Client: My target is a type I restriction endonuclease from Alphaproteobacteria, possibly just one domain of it: MSTGKDHTSPDATYPLARPGNYTGFSEALVENAAIDLMKDLGWRFEDPVMIAPDGPQRRRVSNTEVILQGLLEEAAQRLNPHIPDEALRSALKRVQVSETPSLIEENRRIHRFLVDGIDVEYRRPDGTIKGDKVRLIDFANPSNNDLMVTHQFTVVEGGHNRRPDVVAFVNGLPLVVIELKNAASENAT

My starting minibinder is: MFLKKLLNSIKILDENTAILKLYDSEKKKKVEVEVTLSPSDNGLIYIITFEFHGYEVTIYIEIID

The predicted pose of the binder on its target:
């Protein structure tokens, strides 16, 4: 079984390649171009091995999670410094926990939270109650957002693995997905 | 913001078409690639499609601006 070169030594890759074997080389070239595009737009790359659930800098506890909870919590605190942590945690549960059985309605619900913010109330130190909105994305000052891109991001749903080729996160939310499909194999008989 | 940032980095040709600059590590330079642009049917996702080195690349972007 090919181990997917740990190092891209030209000697180890090029001399062994056949036309069919170049598929893996070309895919890596295209995938790296996509990652480079995201990096040029301001996304920081993080190594999928390091951030995996079994990695030393893990960003999620299992492959069933698609939201990077630590990054989202850090962003919520950063973008809403006047809202107490208890109120922030309550608001974030509404993002992380399904409220409807319909995927379409869940997508619309989350979209509204991202655009409009999440309504909360909390008590100020002087005893008054304040209504506020938890912002998850800073549209006015984009530099306040955490932008992270990775690849080989395995997602397990219902016992099945899915692995988009590149996923780009805003504040831990997977808002950009990139898929690569071999064009020649679509035309094979 | 993020979709706008991407769209500001490409040269729009018309409603559905643009030129994207990609770094080609084989040629060691940026190259221009023609891409197709469209919103999804439900309007929540923006889709960019192009071919590069024998792969069809599809970028799905949440529309939140």
């Amino acid at each position: 079984m090919s181990t997917g070169k740990d190092h891209t030594s030209p000697d180890a890759t090029y001399p062994l390649a056949r036309p069919g074997n170049y598929t893996g080389f070309s895919e890596a070239l295209v995938e790296n171009a996509a990652i480079d595009l995201m990096k040029d737009l301001g996304w920081r790359f993080e190594d999928p091995v390091m951030i995996a659930p079994d990695g030393p800098q893990r960003r999620r506890v299992s492959n069933t999670e698609v939201i990077l909870q630590g990054l989202l919590e850090e962003a919520a605190q950063r973008l809403n410094p006047h809202i107490p942590d208890e109120a922030l945690r309550s608001a974030l549960k509404r993002v992380q926990v399904s409220e409807t059985p319909s995927l379409i309605e869940e997508n619309r619900r989350i979209h509204r939270f991202l655009v409009d913010g999440i309504d909360v109330e909390y008590r100020r130190p002087d005893g008054t109650i304040k209504g506020d909105k938890v912002r998850l994305i800073d549209f006015a000052n984009p530099s306040n957002n955490d932008l992270m891109v990775t690849h080989q991001f395995t997602v397990v749903e219902g016992g099945h693995n899915r692995r988009p080729d590149v996923v780009a996160f805003v504040n831990g939310l997977p808002l950009v997905v990139i898929e690569l499909k071999n064009a020649a194999s679509e035309n094979a008989t | 913001m993020f979709l706008k940032k991407l769209l500001n980095s490409i040269k729009i040709l018309d409603e559905n078409t643009a030129i994207l600059k990609l770094y080609d590590s084989e040629k060691k330079k940026k190259v221009e690639v023609e891409v197709t642009l469209s919103p999804s049917d439900n309007g929540l996702i923006y889709i960019i499609t192009f071919e590069f080195h024998g792969y069809e690349v599809t970028i799905y972007i949440e529309i939140i601006d």

Where do they meet?

Consultant: The binder's last strand, around E56 to E62, pairs backbone to backbone with the target's L175 to K181. Its helix lies by target L41 and W43, and its sheet covers target V30, A33 and L37. All structures and outcomes here are computed, not measured, and real binding may differ.

Client: Is the F2M mutant going to bind the target worse?

Consultant: No, it is predicted to bind about equally. F2, in the binder's helix, touches target W43, I137, N145, L147 and V170. Methionine keeps W43 and V170 and adds L175, apparently an adequate hydrophobic substitute. The starting design remains the current lead.

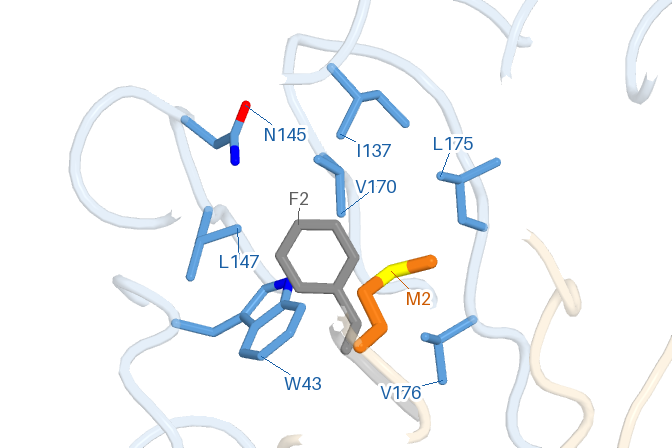
F2M, with the old side chain gray, the new one orange, and target residues including W43, V170 and L175 blue. Dashes in these pictures mark polar contacts in a single prediction; some don't hold up in repeat predictions, and the text doesn't count them.

Client: How does F2L compare with the current lead?

Consultant: It probably matches it, so F2 stays. Leucine reaches the same target residues as methionine, while binder K5 gains target W43 and binder L6 loses target L41. Position 2 seems not to need an aromatic ring.

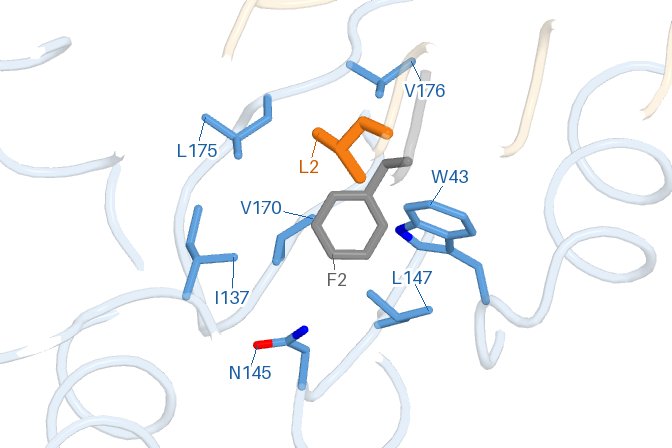
F2L beside target W43, V170 and L175.

Client: What is your verdict on L22Y?

Consultant: Unfavourable; predicted binding falls sharply. Tyrosine in the binder's second strand still meets target L37, but the pose shifts: binder F2 loses target W43 and L147, and other helix residues take up contacts. The larger ring may not fit the original arrangement.

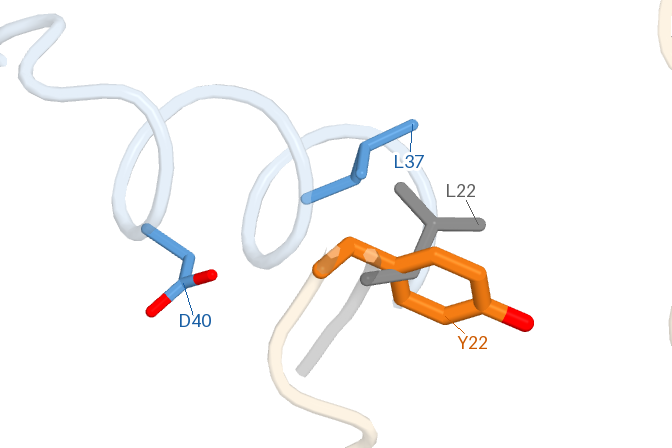
L22Y near target L37 and D40, with the old binder laid onto the new pose.

Client: How do you rate L44Y+F50Y?

Consultant: Beneficial, most likely, and it becomes the current lead. Y44, in a binder loop, rests against target R108 and H111 as leucine did. In the fourth strand, F50 had no steady contact, while Y50 grazes target A34. Binder E56 gains a salt bridge to target K181, though binder M1 and Y55 lose target F139 and L180, respectively. This mutant cannot separate the two mutations' contributions.

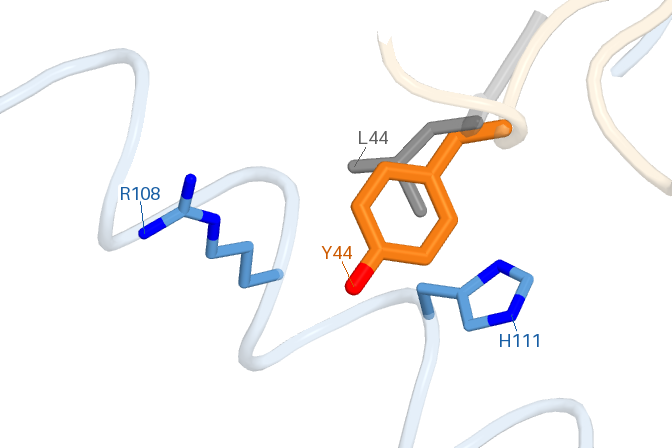
L44Y beside target R108 and H111.

Client: Does K5P weaken or strengthen binding?

Consultant: It greatly weakens predicted binding. Binder K5 hydrogen-bonds to the backbone of target L41, whereas the mutant cannot be placed reliably. Proline lacks a backbone amide hydrogen and may disrupt the binder's helix.

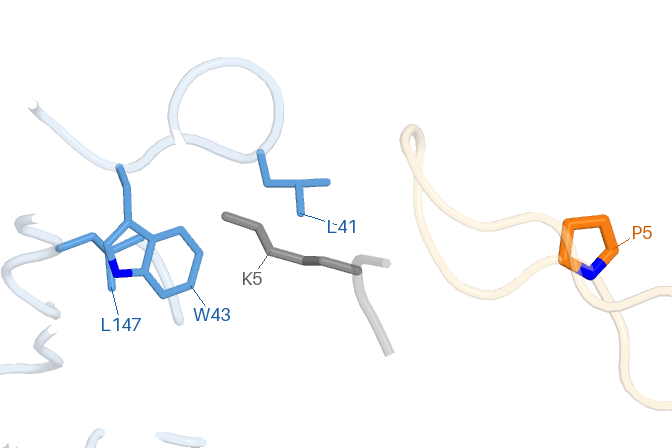
K5P laid onto the earlier design's pose, near target L41, W43 and L147.

Client: Is Y44N going to bind worse?

Consultant: No, about equally in the prediction, so Y44 stays. Asparagine only brushes target R108 and H111, and binder E56 loses its salt bridge to target K181. Neither the ring nor that bridge appears essential.

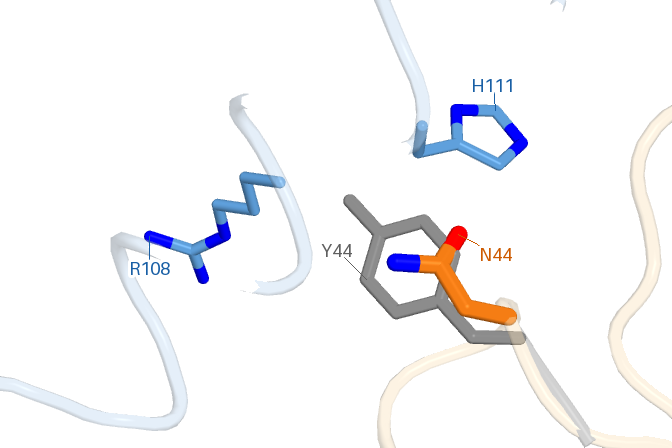
Y44N beside target R108 and H111.

Client: How does I61T compare with the current lead?

Consultant: It probably outperforms it, and is carried forward. I61, in the binder's pairing strand, sits against target V176; threonine only skims L175 and V176. Binder K5 trades its hydrogen bond to target L41 for contact with W43. Threonine keeps the branched shape that suits strands, but the contacts do not explain the gain.

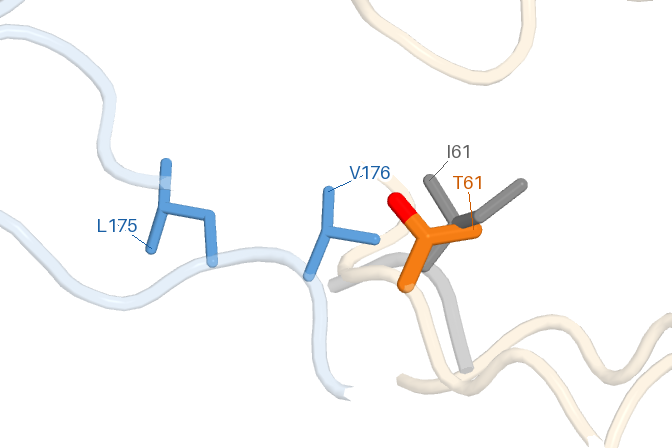
I61T beside target L175 and V176.

Client: What verdict would you give I64Y?

Consultant: Unfavourable; expected binding drops steeply. Near the binder's end, I64 nestles against target L114 and F139. Tyrosine instead grazes target V66 and I67, and binder E62 loses its backbone hydrogen bond to target L175. The original hydrophobic patch may not accommodate the ring.

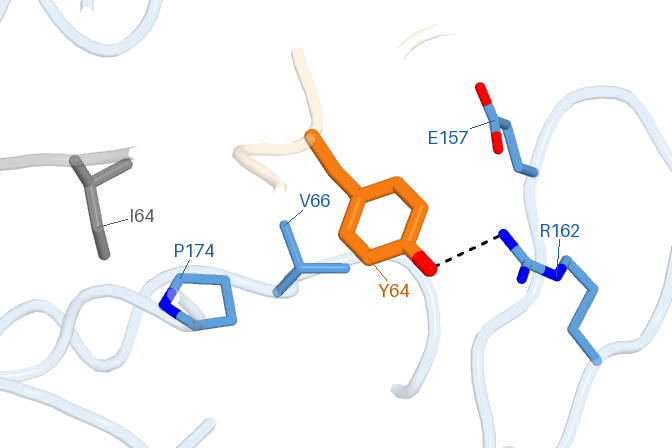
I64Y near target V66, E157, R162 and P174, with the old binder laid onto the new pose.

Client: How would you rate F52D+E62L?

Consultant: Very harmful, most likely. Binder F52, in the fourth strand, covers target L29, V30 and A33; aspartate keeps only V30. Binder position 62 exchanges its backbone pairing with target L175 for contacts with H111 and L114. Charge on a hydrophobic surface and a frayed strand pairing are both plausible causes.

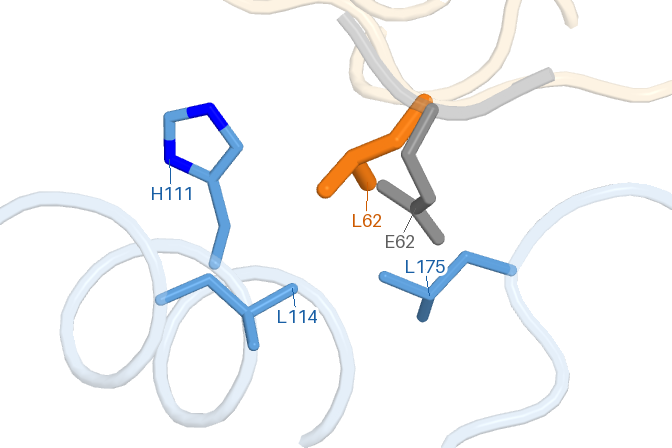
E62L with target H111, L114 and L175.

Client: Does L20F weaken or strengthen binding?

Consultant: It is predicted to weaken it severely. L20, in the binder's second strand, leans on target L37, and with phenylalanine no dependable pose emerges. The ring is perhaps too bulky there.

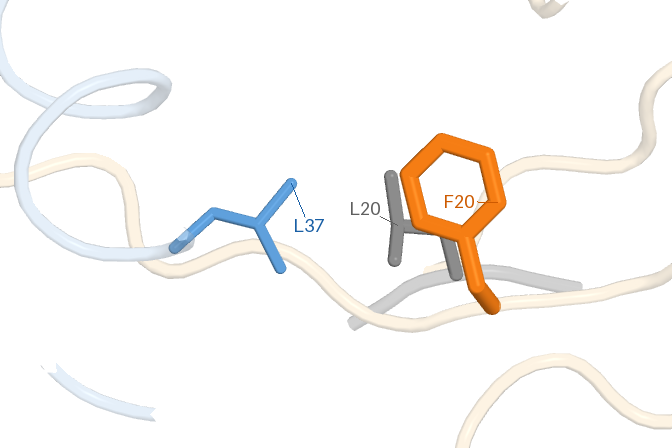
L20F laid onto the earlier design's pose, beside target L37.

Client: Is L22F going to bind worse?

Consultant: Yes, far worse by prediction. Binder L22 now only lightly touches target A33 and L37, yet the mutant has no convincing placement. Both rings tried here fare badly, which suggests a problem of size or shape rather than tyrosine's hydroxyl.

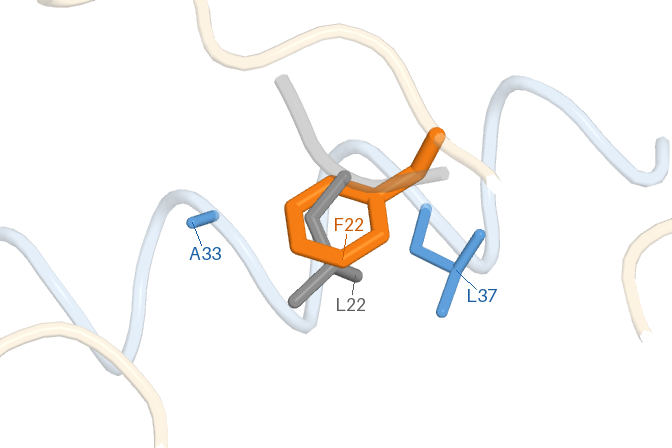
L22F near target A33 and L37.

Client: How does L6E+K30R compare with the current lead?

Consultant: It probably underperforms by a wide margin. Binder L6, in the helix, contacts target L41, and binder K30, in the third strand, forms a salt bridge with target D40. The mutant's pose is uncertain. Arginine preserves the charge, so glutamate against a leucine is the likelier culprit, but neither mutation is tested alone.

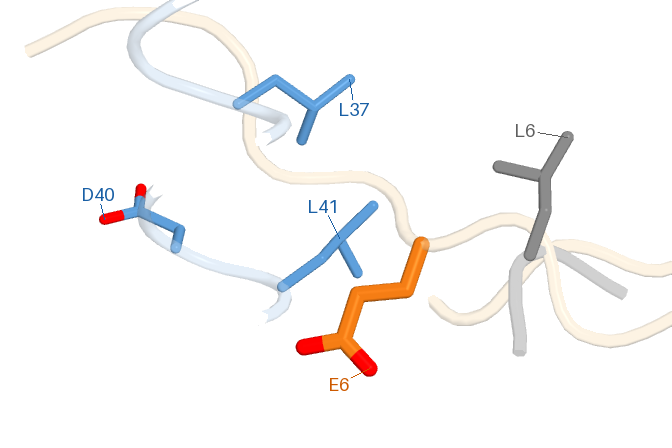
L6E near target L37, D40 and L41.

Client: And your verdict on E26D?

Consultant: Unfavourable; modelled binding goes down a long way. This binder loop residue goes from grazing target L29 to resting on it, while binder F52 loses L29. Aspartate keeps the charge on a shorter side chain, and these small contact changes hardly explain so large a loss.

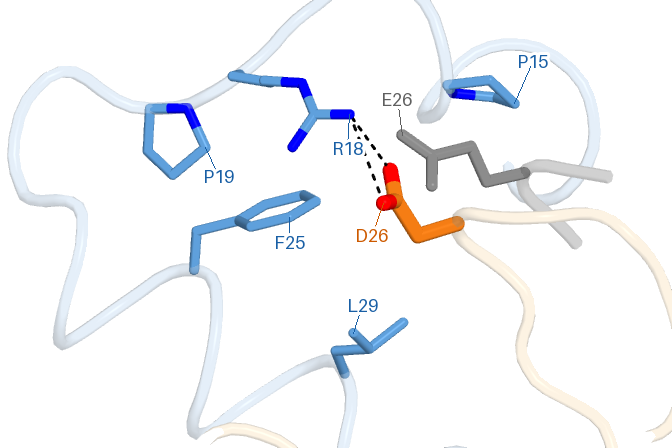
E26D with target P15, R18, P19, F25 and L29.

Client: How do you rate L6Y+Y55W?

Consultant: Most likely very harmful. Binder Y6 keeps target L41 and adds W43 and L147, but binder F2 loses target M38, L41 and V176. Binder W55, at the start of the pairing strand, retains tyrosine's neighbours and hydrogen-bonds to target S26 instead of the T23 backbone. Y6 may crowd F2 out, though either mutation could be responsible.

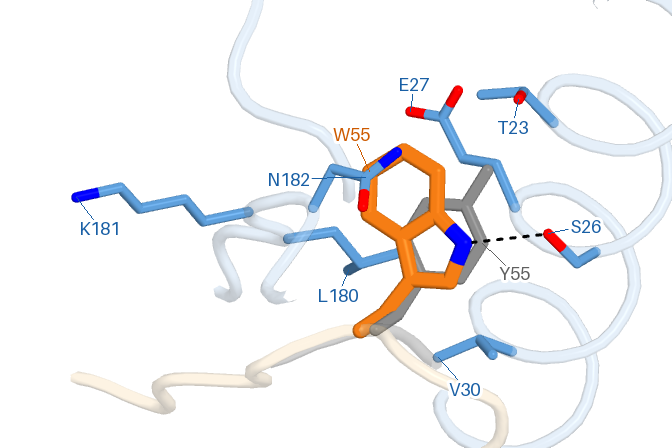
Y55W among target T23, S26, E27, V30 and L180 to N182.

Client: Does L20M weaken or strengthen binding?

Consultant: Neither; predicted binding is steady, and L20 stays. Methionine preserves the contact with target L37. Its flexible chain presumably fits where phenylalanine's rigid ring does not.

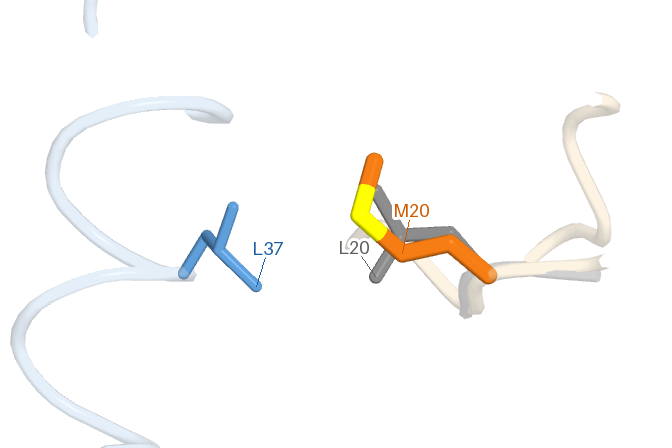
L20M beside target L37.

Client: Is Y23S going to bind worse?

Consultant: Yes, it is expected to bind much worse. Binder Y23, in the second strand, only skims target A33 and D36, as does serine, which also brushes D40. However, binder F2, K5 and L20 lose target L41, W43 and L37, respectively. The tyrosine may support the binder's own shape and so position other residues.

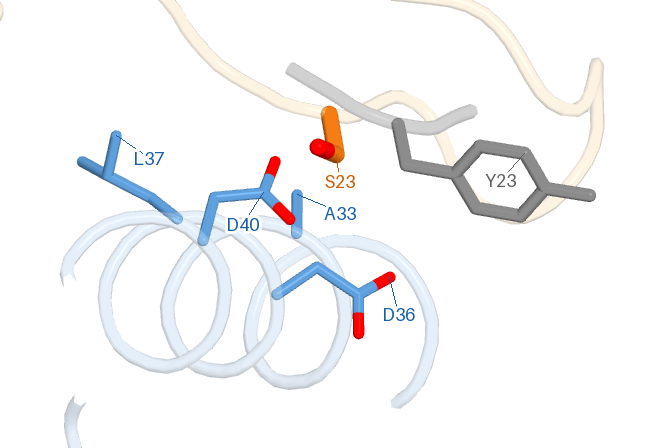
Y23S near target A33, D36, L37 and D40.

Client: Which design is best overall?

Consultant: The one carrying L44Y+F50Y+I61T, predicted to be far better than the start, with a confidently modelled interface: MFLKKLLNSIKILDENTAILKLYDSEKKKKVEVEVTLSPSDNGYIYIITYEFHGYEVTIYTEIID

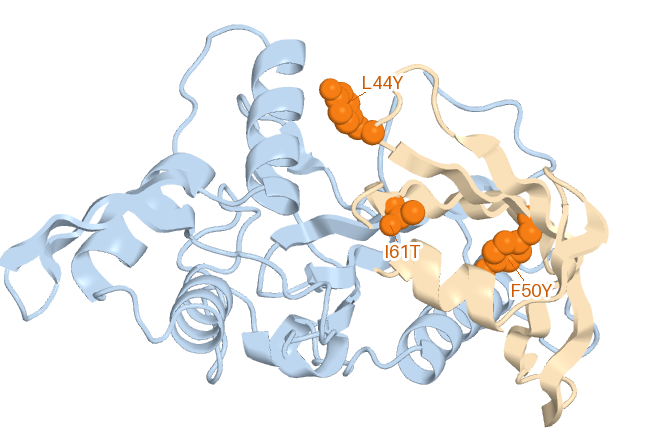
The final complex, with the target pale blue, the binder pale orange and the side chains of L44Y+F50Y+I61T as orange spheres.

Client: What does this target want from a binder?

Consultant: The predictions favour an intact strand pairing, with binder G54, E56, T58, Y60 and E62 bonded to the target backbone from A183 back to L175. Binder Y55 anchors one end near target T23 and V30, and aliphatic I64 the other at target L114 and F139.

Alongside, they favour hydrophobic cover: phenylalanine, methionine or leucine at binder position 2 by target W43, L6 on target L41, leucine or methionine at 20 on target L37, and F52 over target L29, V30 and A33. Binder K30 supplies a positive charge for target D40. Threonine is preferred to isoleucine at binder position 61, and Y44 with Y50 helps as a pair, although 44 tolerates asparagine.

In the binder, they argue against rings at 20, 22 and 64, proline at 5, and shortening Y23 or E26, however slight their contacts look. Acidic residues at 6 or 52, leucine at 62 and larger rings at 6 and 55 also look risky, though that evidence comes only from paired mutations.